User: The target is the tyrosine recombinase XerC from Actinomycetaceae.

Target sequence: MRLAARLAVELGLRRGEVACINVDRDLIQGAGGAALVVHGKGDKTRLVPLTDSLAGELRRFSGFVFPGQDGGHVSAAWLGRLVSRAMPDGVTMHALRHRFTTRAYRATHDLVALQKVLGHASPETTLVYLQLADDSLRRVIEAAA

Starting minibinder: MTKKEKAERIIRRAKRRFDRIIERYIEAGADLEKDSPDFKRMMAELVAVVKEMQRELKRVRAQ

In silico complex, binder last:
Amino acid sequence: MRLAARLAVELGLRRGEVACINVDRDLIQGAGGAALVVHGKGDKTRLVPLTDSLAGELRRFSGFVFPGQDGGHVSAAWLGRLVSRAMPDGVTMHALRHRFTTRAYRATHDLVALQKVLGHASPETTLVYLQLADDSLRRVIEAAA
Amino acid sequence: MTKKEKAERIIRRAKRRFDRIIERYIEAGADLEKDSPDFKRMMAELVAVVKEMQRELKRVRAQ
């Protein structure tokens, strides 16, 4: 259960997203380091970078990180209950995801990137942000002139 | 102050307002899902900041 809490607080994953992690399917190595393919709602996936420490922990598994009784994985509800029972003061996986969100925003001030990591990507957010902070795109155009 | 310096000041102020709004919603535990009421309210406030910044920038260019 400690790894499940780490995934929620370090990557902002939902309990259902944690429950279904399969290392053989979801752990990939790119040029910039390891990343996790996160399977969210509606069969949507997103790529979340991993620290070397967390990638090392995940590499210790094969198949499902949280196996169930029938060859699949544990339910999200059951995983959530187990984590809350193991945590001080009954802290939930939802609360751990919220802690990630607060820390990540305070460190980066980048709502677009944060929404991508959380699985909330929105074209509306990107468009509003571009109107405010359009310096990088402008630099590309001006540099090519 | 030059027009460029005035514009840069306006943009920096708008960025600070943007950050304060987002941080307030995140600290309140807002649901950032695209269709949530919290997200819609936050986006309305952010759009208002951008619109005000654009009005201020137009006034600087007209001087």

Advisor: No experimental data stand behind these structures or binding outcomes; all are predictions.

User: The binder's Ile22 rests against the target's Tyr105 and Leu111. Does binding survive changing isoleucine 22 to glutamine?

Advisor: No, it is predicted to weaken, and no reliable bound structure emerges. A polar amide probably suits these greasy neighbours poorly. The starting sequence remains the working design.

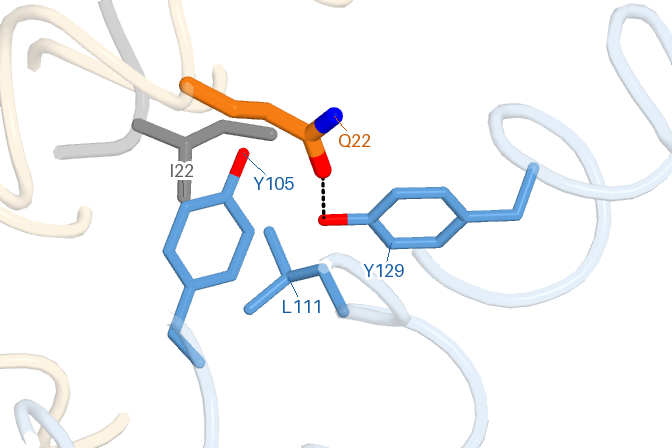
Isoleucine 22 to glutamine, with the old side chain gray, the new one orange, and the target's Tyr105, Leu111 and Tyr129 blue. Each close-up shows one of several predicted models, with close polar atoms joined by dashes; only those that persist from model to model count as bonds in the text.

User: The binder's Met43 lies against the target's Glu124, Thr125 and Val128. In what direction would methionine 43 to serine, with isoleucine 22 to tyrosine, move binding?

Advisor: Downward, in the prediction, with no dependable placement. Tyrosine may crowd its site, or serine may leave a gap.

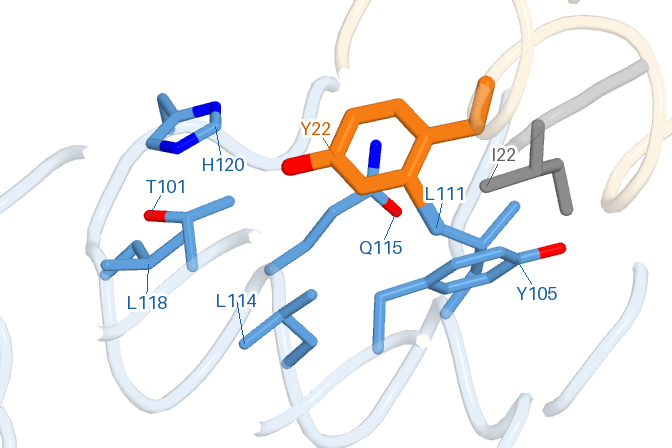
Isoleucine 22 to tyrosine, near the target's Tyr105, Leu111 and Leu114.

User: The binder's Lys15 touches the target's Leu132, while its Leu32 grazes the target's Leu111, Gln115 and His120. How do lysine 15 to phenylalanine, leucine 32 to threonine and methionine 43 to valine affect recognition?

Advisor: Predicted recognition suffers. The binder's position is uncertain, so contacts cannot explain why, though shortening two hydrophobic side chains may cost packing.

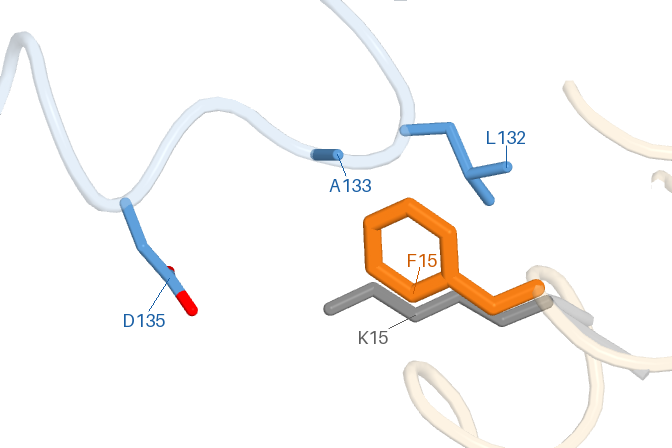
Lysine 15 to phenylalanine, laid onto the earlier pose beside the target's Leu132, Ala133 and Asp135.

User: The binder's Ala14 skims the target's Leu132, and its Leu46 skims the target's Leu111 and Val128. Is combining alanine 14 to valine, lysine 15 to leucine and leucine 46 to isoleucine an improvement?

Advisor: No, it is a predicted step backward, without a trustworthy pose. Valine and isoleucine branch near the backbone, which might strain the helices.

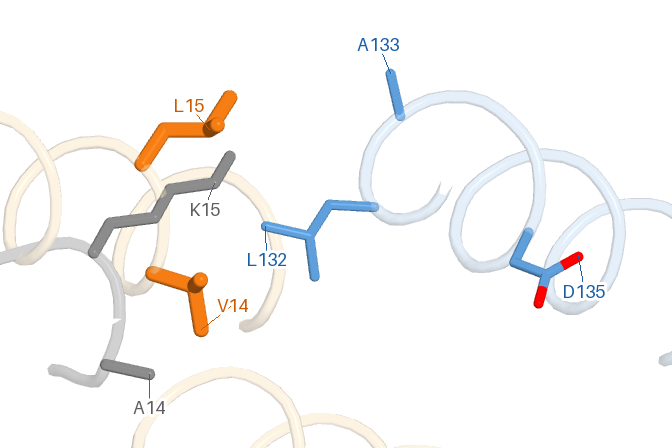
Lysine 15 to leucine and alanine 14 to valine, near the target's Leu132.

User: The binder's Glu33 forms a salt bridge with the target's Arg14 and touches its His120. The binder's Gln54 hydrogen-bonds to the target's Gln131. What affinity change is expected from glutamate 33 to glutamine with glutamine 54 to glycine?

Advisor: None to speak of, so neither is kept. Of those contacts only the one with His120 survives, but the binder's Leu32 gains a backbone hydrogen bond to the target's Gln115, perhaps compensating.

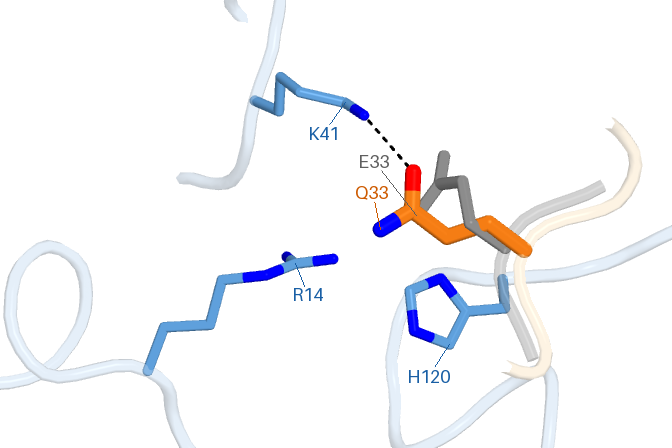
Glutamate 33 to glutamine, with the target's Arg14, Lys41 and His120.

User: The binder's Asp19 hydrogen-bonds to the target's Tyr105 and touches its His109. Weaker or stronger with aspartate 19 to histidine?

Advisor: Neither, as modelled. Histidine makes both contacts too, which likely explains the tie. The working design stands.

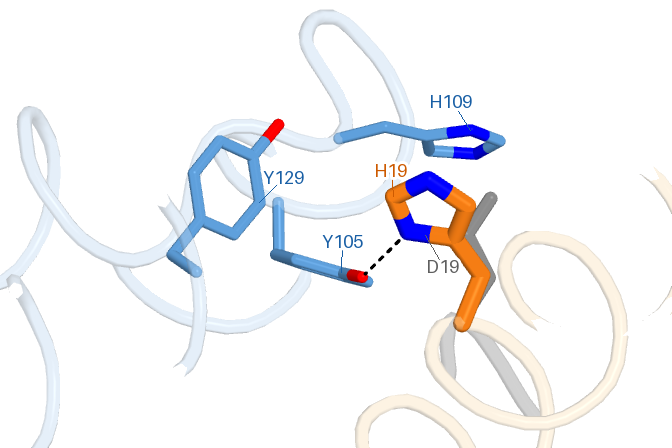
Aspartate 19 to histidine, beside the target's Tyr105 and His109.

User: Back at the sites facing the target's Leu132, Tyr105 and Leu111, does binding come through alanine 14 to tryptophan and isoleucine 22 to phenylalanine intact?

Advisor: No, computed binding weakens, and no convincing complex appears. Either ring could be too bulky for its site.

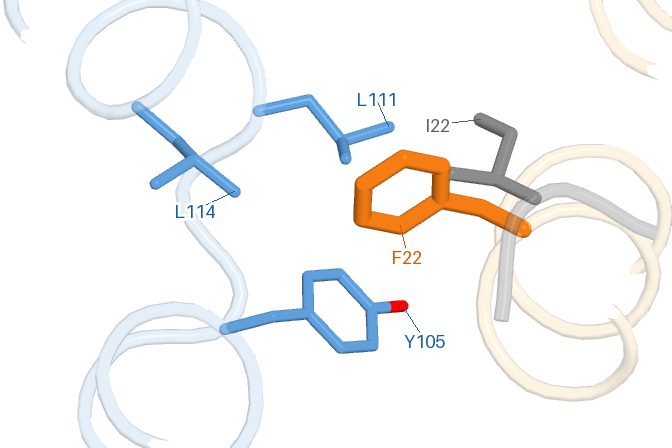
Isoleucine 22 to phenylalanine, with the target's Tyr105, Leu111 and Leu114.

User: Which way would glutamate 33 to aspartate move binding, shortening the side chain that reaches the target's Arg14 and His120?

Advisor: Upward, by prediction, and this becomes the working design. Asp33 keeps the His120 contact and loses the salt bridge, while the binder's Leu32 gains the backbone bond to the target's Gln115. The Gln33 variant does the same without improving, so these contacts alone don't explain the gain.

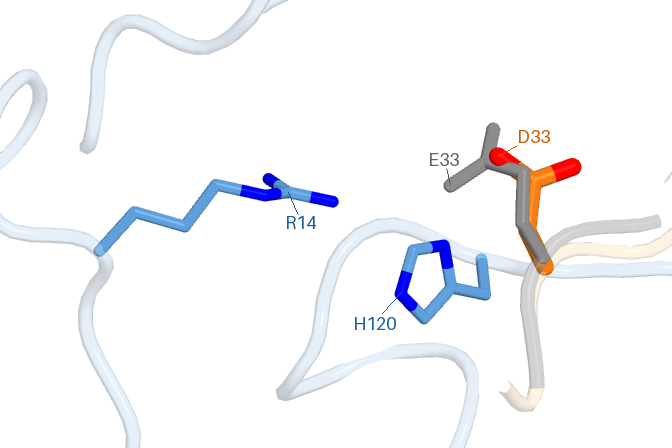
Glutamate 33 to aspartate, with the target's Arg14 and His120.

User: What does isoleucine 22 to proline, against the target's Tyr105 and Leu111, do to recognition?

Advisor: Modelled recognition looks essentially the same, and isoleucine stays. Proline often disrupts helices, yet here it keeps both contacts, perhaps because it is compact and nonpolar. Other contacts shuffle: the binder's Met42 meets the target's Leu111, for example, while its Lys15 leaves the target's Leu132.

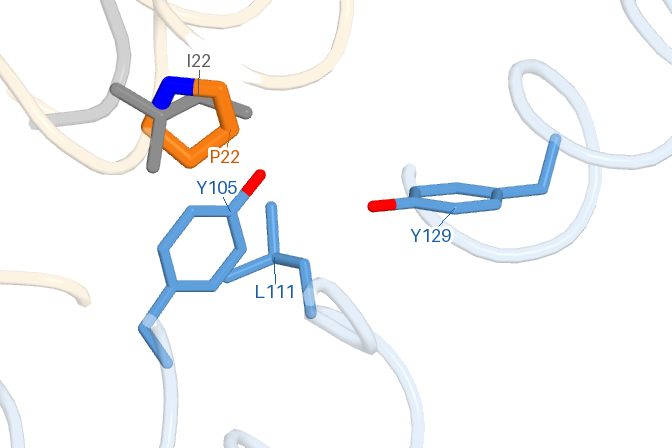
Isoleucine 22 to proline, beside the target's Tyr105 and Leu111.

User: The binder's Met53 leans on the target's Leu132, and its Gln54 now only brushes the target's Gln131. Does methionine 53 to lysine with glutamine 54 to arginine improve on the working design?

Advisor: Yes, it is a predicted improvement, and both carry forward. Lys53 hydrogen-bonds to the target's backbone at Gln131 and Leu132, and Arg54 forms a salt bridge with the target's Asp135. Positive charges plausibly suit this patch of carbonyls and acid, though neither change is tested alone.

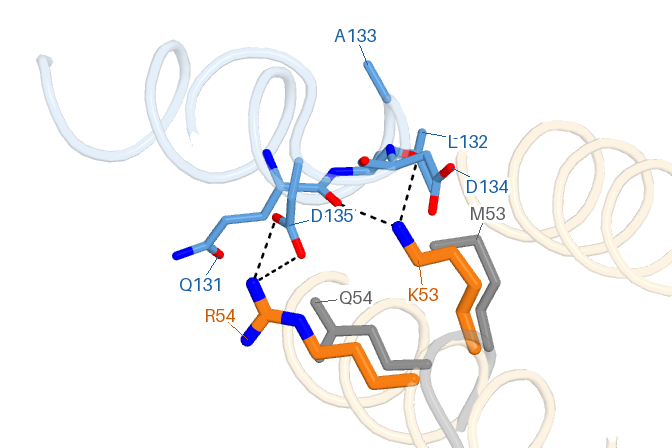
Methionine 53 to lysine and glutamine 54 to arginine, near the target's Gln131, Leu132 and Asp135.

User: The binder's Phe18 nestles against the target's Val128, Tyr129 and Leu132, its Glu23 touches the target's Tyr105, and its Ala30 has no lasting contact. What affinity change is expected from phenylalanine 18 to tyrosine, glutamate 23 to aspartate and alanine 30 to aspartate?

Advisor: A predicted decrease. Tyr18 loses Val128, Asp23 trades Tyr105 for a salt bridge with the target's Arg106, and Asp30 finds no partner. Lost packing may outweigh that bridge and new contacts in the binder's loop.

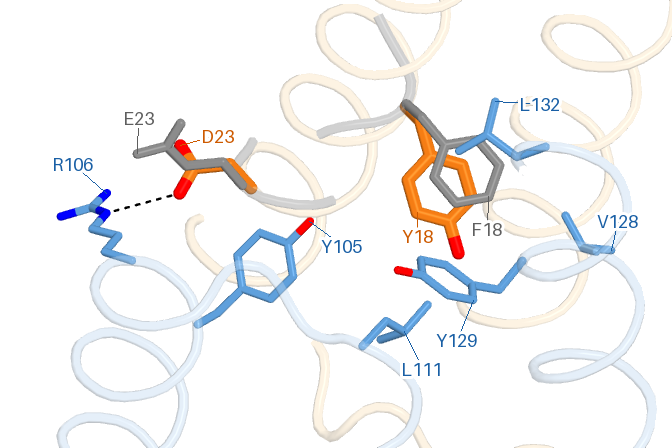
Phenylalanine 18 to tyrosine and glutamate 23 to aspartate, with the target's Tyr105, Arg106, Val128 and Tyr129.

User: Weaker or stronger with glutamate 23 to isoleucine, next to the target's Tyr105?

Advisor: Neither, by prediction, so it is set aside. Isoleucine also lies against Tyr105, suggesting that the charge is dispensable.

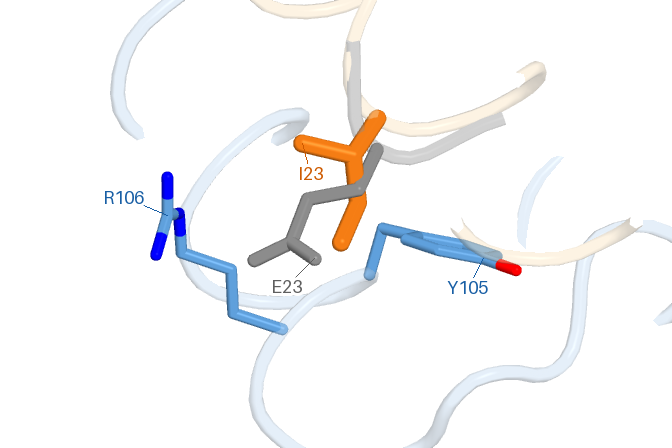
Glutamate 23 to isoleucine, near the target's Tyr105 and Arg106.

User: The binder's Asp19 now hydrogen-bonds to the target's Tyr105 and His109, while its Lys34 and Val47 just reach the target's Ser122 and Val128, respectively. Does binding survive aspartate 19 to histidine, glutamate 23 to leucine, lysine 34 to proline and valine 47 to lysine?

Advisor: Yes, and it is predicted to improve, so all four are kept. His19 bonds to Tyr105 and touches His109, while Leu23 meets the target's Tyr105 and Arg106. Pro34 settles against the target's His120 and Ser122, and Lys47 forms a salt bridge with the target's Glu124. These last two are plausible contributors, since His19 alone was neutral earlier, but neither is isolated.

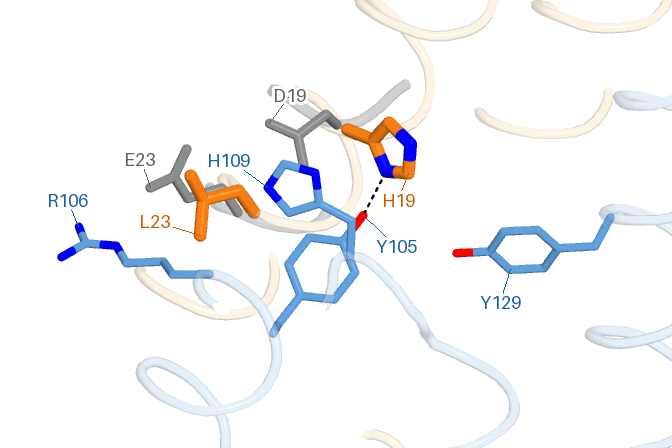
Aspartate 19 to histidine and glutamate 23 to leucine, with the target's Tyr105, Arg106 and His109.

User: In what direction, if any, would phenylalanine 18 to methionine move binding, given the ring's contacts with the target's Val128, Tyr129 and Leu132?

Advisor: Computed binding stays put, as does the working design. Flexible, nonpolar methionine reaches the same residues and apparently stands in for the ring, although the binder's Val50 loses touch with Leu132.

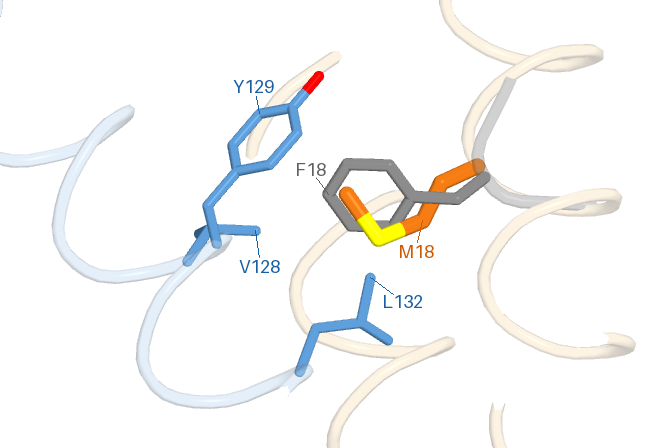
Phenylalanine 18 to methionine, against the target's Val128, Tyr129 and Leu132.

User: In the binder's loop, Gly29 grazes the target's His98 and Leu32 has its backbone bond to the target's Gln115. How does recognition respond to glycine 29 to leucine with leucine 32 to tyrosine?

Advisor: It suffers greatly in the prediction. The binder shifts, with both new residues making backbone bonds to the target's His120. Its Ile26 loses a backbone bond to His98, and its Glu27 loses a salt bridge to the target's Arg106. The original fit probably cannot accommodate the bulkier loop.

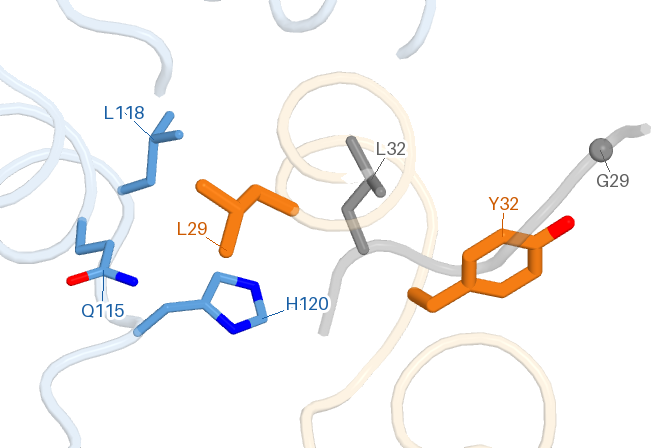
Glycine 29 to leucine and leucine 32 to tyrosine, with the old binder laid onto the new pose by the target's Gln115, Leu118 and His120.

User: The binder's Phe18 still covers the target's Val128, Tyr129 and Leu132, its Lys53 bonds to the target's backbone, and its Asp38 has no stable partner there. Is combining phenylalanine 18 to methionine, aspartate 38 to glutamate and lysine 53 to serine an improvement?

Advisor: Yes, a predicted one, and it becomes the working design. Met18 keeps only Tyr129, Glu38 stays unengaged, and Ser53 merely skims Leu132, none of which explains the gain. Packing elsewhere may: the binder's Ala14 meets Leu132, and its Leu32 meets the target's Thr101 and Leu111.

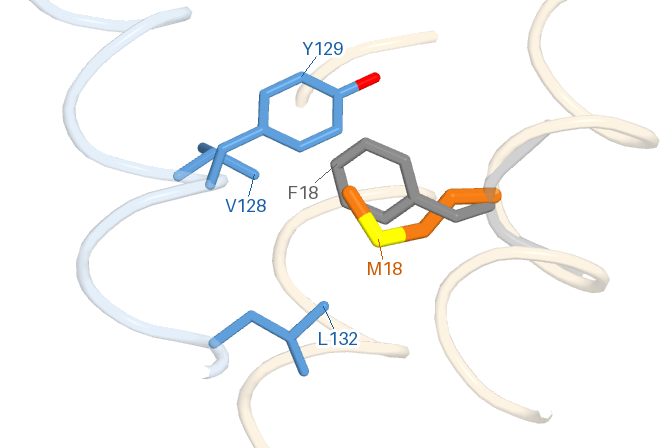
Phenylalanine 18 to methionine, beside the target's Val128, Tyr129 and Leu132.

User: The binder's Pro34 sits against the target's His120 and Ser122. What affinity change is expected from proline 34 to histidine?

Advisor: A large predicted decrease. Histidine holds no lasting contact, and the binder's Leu32 comes away from the target's Leu111 and Leu118. Proline's rigidity likely shapes the loop so that Leu32 can pack.

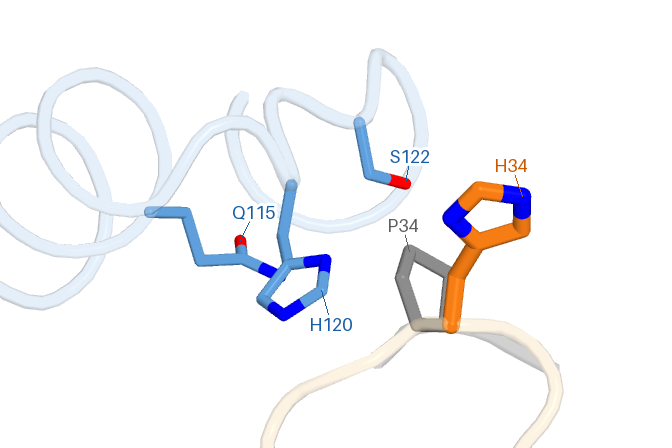
Proline 34 to histidine, with the target's Gln115, His120 and Ser122.

User: On the target, the binder's Met18 touches Tyr129, its His19 engages Tyr105 and His109, its Ile26 covers Thr101, Thr102 and Tyr105, and its Arg54 now bonds to the Gln131 backbone. Weaker or stronger with methionine 18 to glutamate, histidine 19 to valine, isoleucine 26 to leucine and arginine 54 to glutamate?

Advisor: Weaker, as modelled. Glu18 swaps Tyr129 for the target's Leu132, Val19 cannot hydrogen-bond to Tyr105, Leu26 loses Thr101, and Glu54 scarcely reaches Gln131. Any of these could matter, as could putting acids near a hydrophobic patch and the target's Asp135.

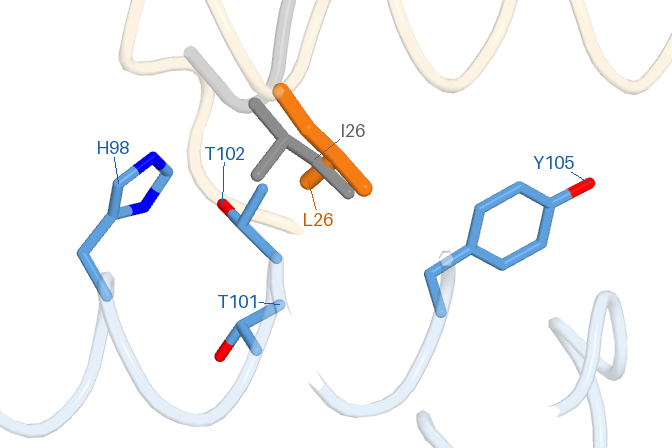
Isoleucine 26 to leucine, with the target's His98, Thr101, Thr102 and Tyr105.

User: On the target, the binder's Ile22 meets Tyr105 and Leu111, its Asp33 touches His120, its Leu46 grazes Leu111 and Val128, and its Val50 contacts Gln131 and Leu132. Does binding survive isoleucine 22 to methionine, aspartate 33 to serine, leucine 46 to alanine and valine 50 to isoleucine?

Advisor: No, predicted binding weakens sharply. Met22 and Ser33 keep those partners, Ala46 loses contact, and Ile50 moves to Val128. The binder's Ile26 also loses its bond to the target's His98, and its Leu32 leaves the target's Thr101 and Leu111. Altered helix packing may unseat the loop, but no single change can be blamed.

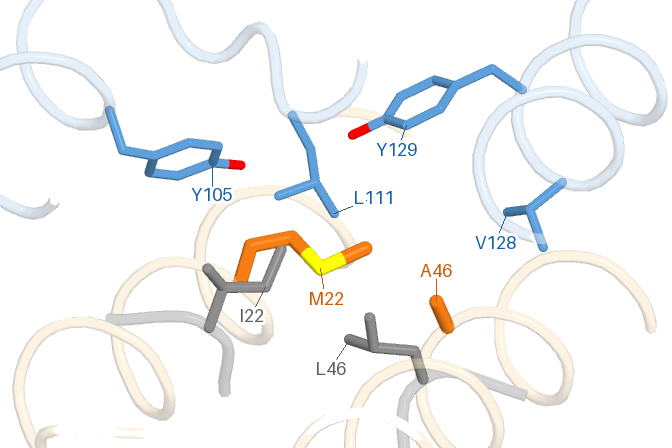
Isoleucine 22 to methionine and leucine 46 to alanine, with the target's Tyr105, Leu111 and Val128.

User: Which design comes out best, and what does this target want?

Advisor: The working design that added Met18, Glu38 and Ser53 is best. It also carries His19, Leu23, Asp33, Pro34, Lys47 and Arg54, and is predicted to bind far better than the start, with a confidently modelled interface.

Final sequence: MTKKEKAERIIRRAKRRMHRIILRYIEAGADLDPDSPEFKRMMAELKAVVKESRRELKRVRAQ

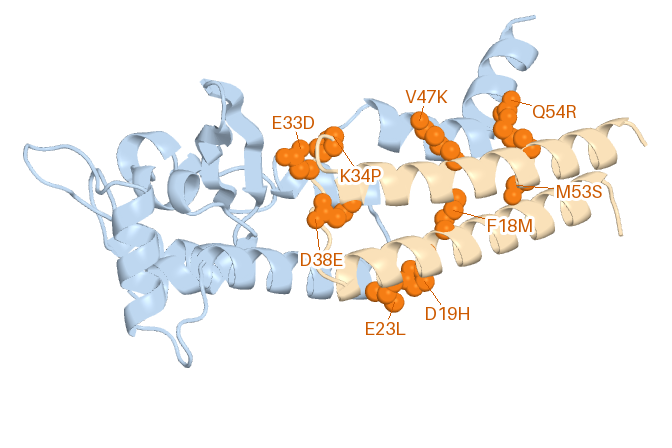
The whole final complex, with the target pale blue, the binder pale orange and side chains that differ from the start as orange spheres.

On the binder's first helix, the predictions favor compact nonpolar side chains at 22 and 26, against the target's Thr101, Thr102, Tyr105 and Leu111. Alongside them go a hydrogen-bonding residue at 19 for Tyr105 and an acid at 27 for the target's Arg106. Position 18 accepts phenylalanine or methionine, and 23 needs no charge.

In the binder's loop, they favor Leu32, Asp33 and Pro34 against the target's surface from Leu111 to Ser122, with single changes supporting the aspartate and proline. On the second helix, the favored design packs Met43 and Val50 against the target's Val128 and Leu132, and offers positive charges at 47, 54 and 61 to the target's Glu124, Gln131 backbone and Asp135, respectively.

The predictions argue against glutamine at binder position 22 and histidine at 34. On the less certain evidence of combined changes, they also disfavor aromatic rings at 22, added bulk at 29 and 32, smaller side chains at 43 and 46, and acids at 18 and 54.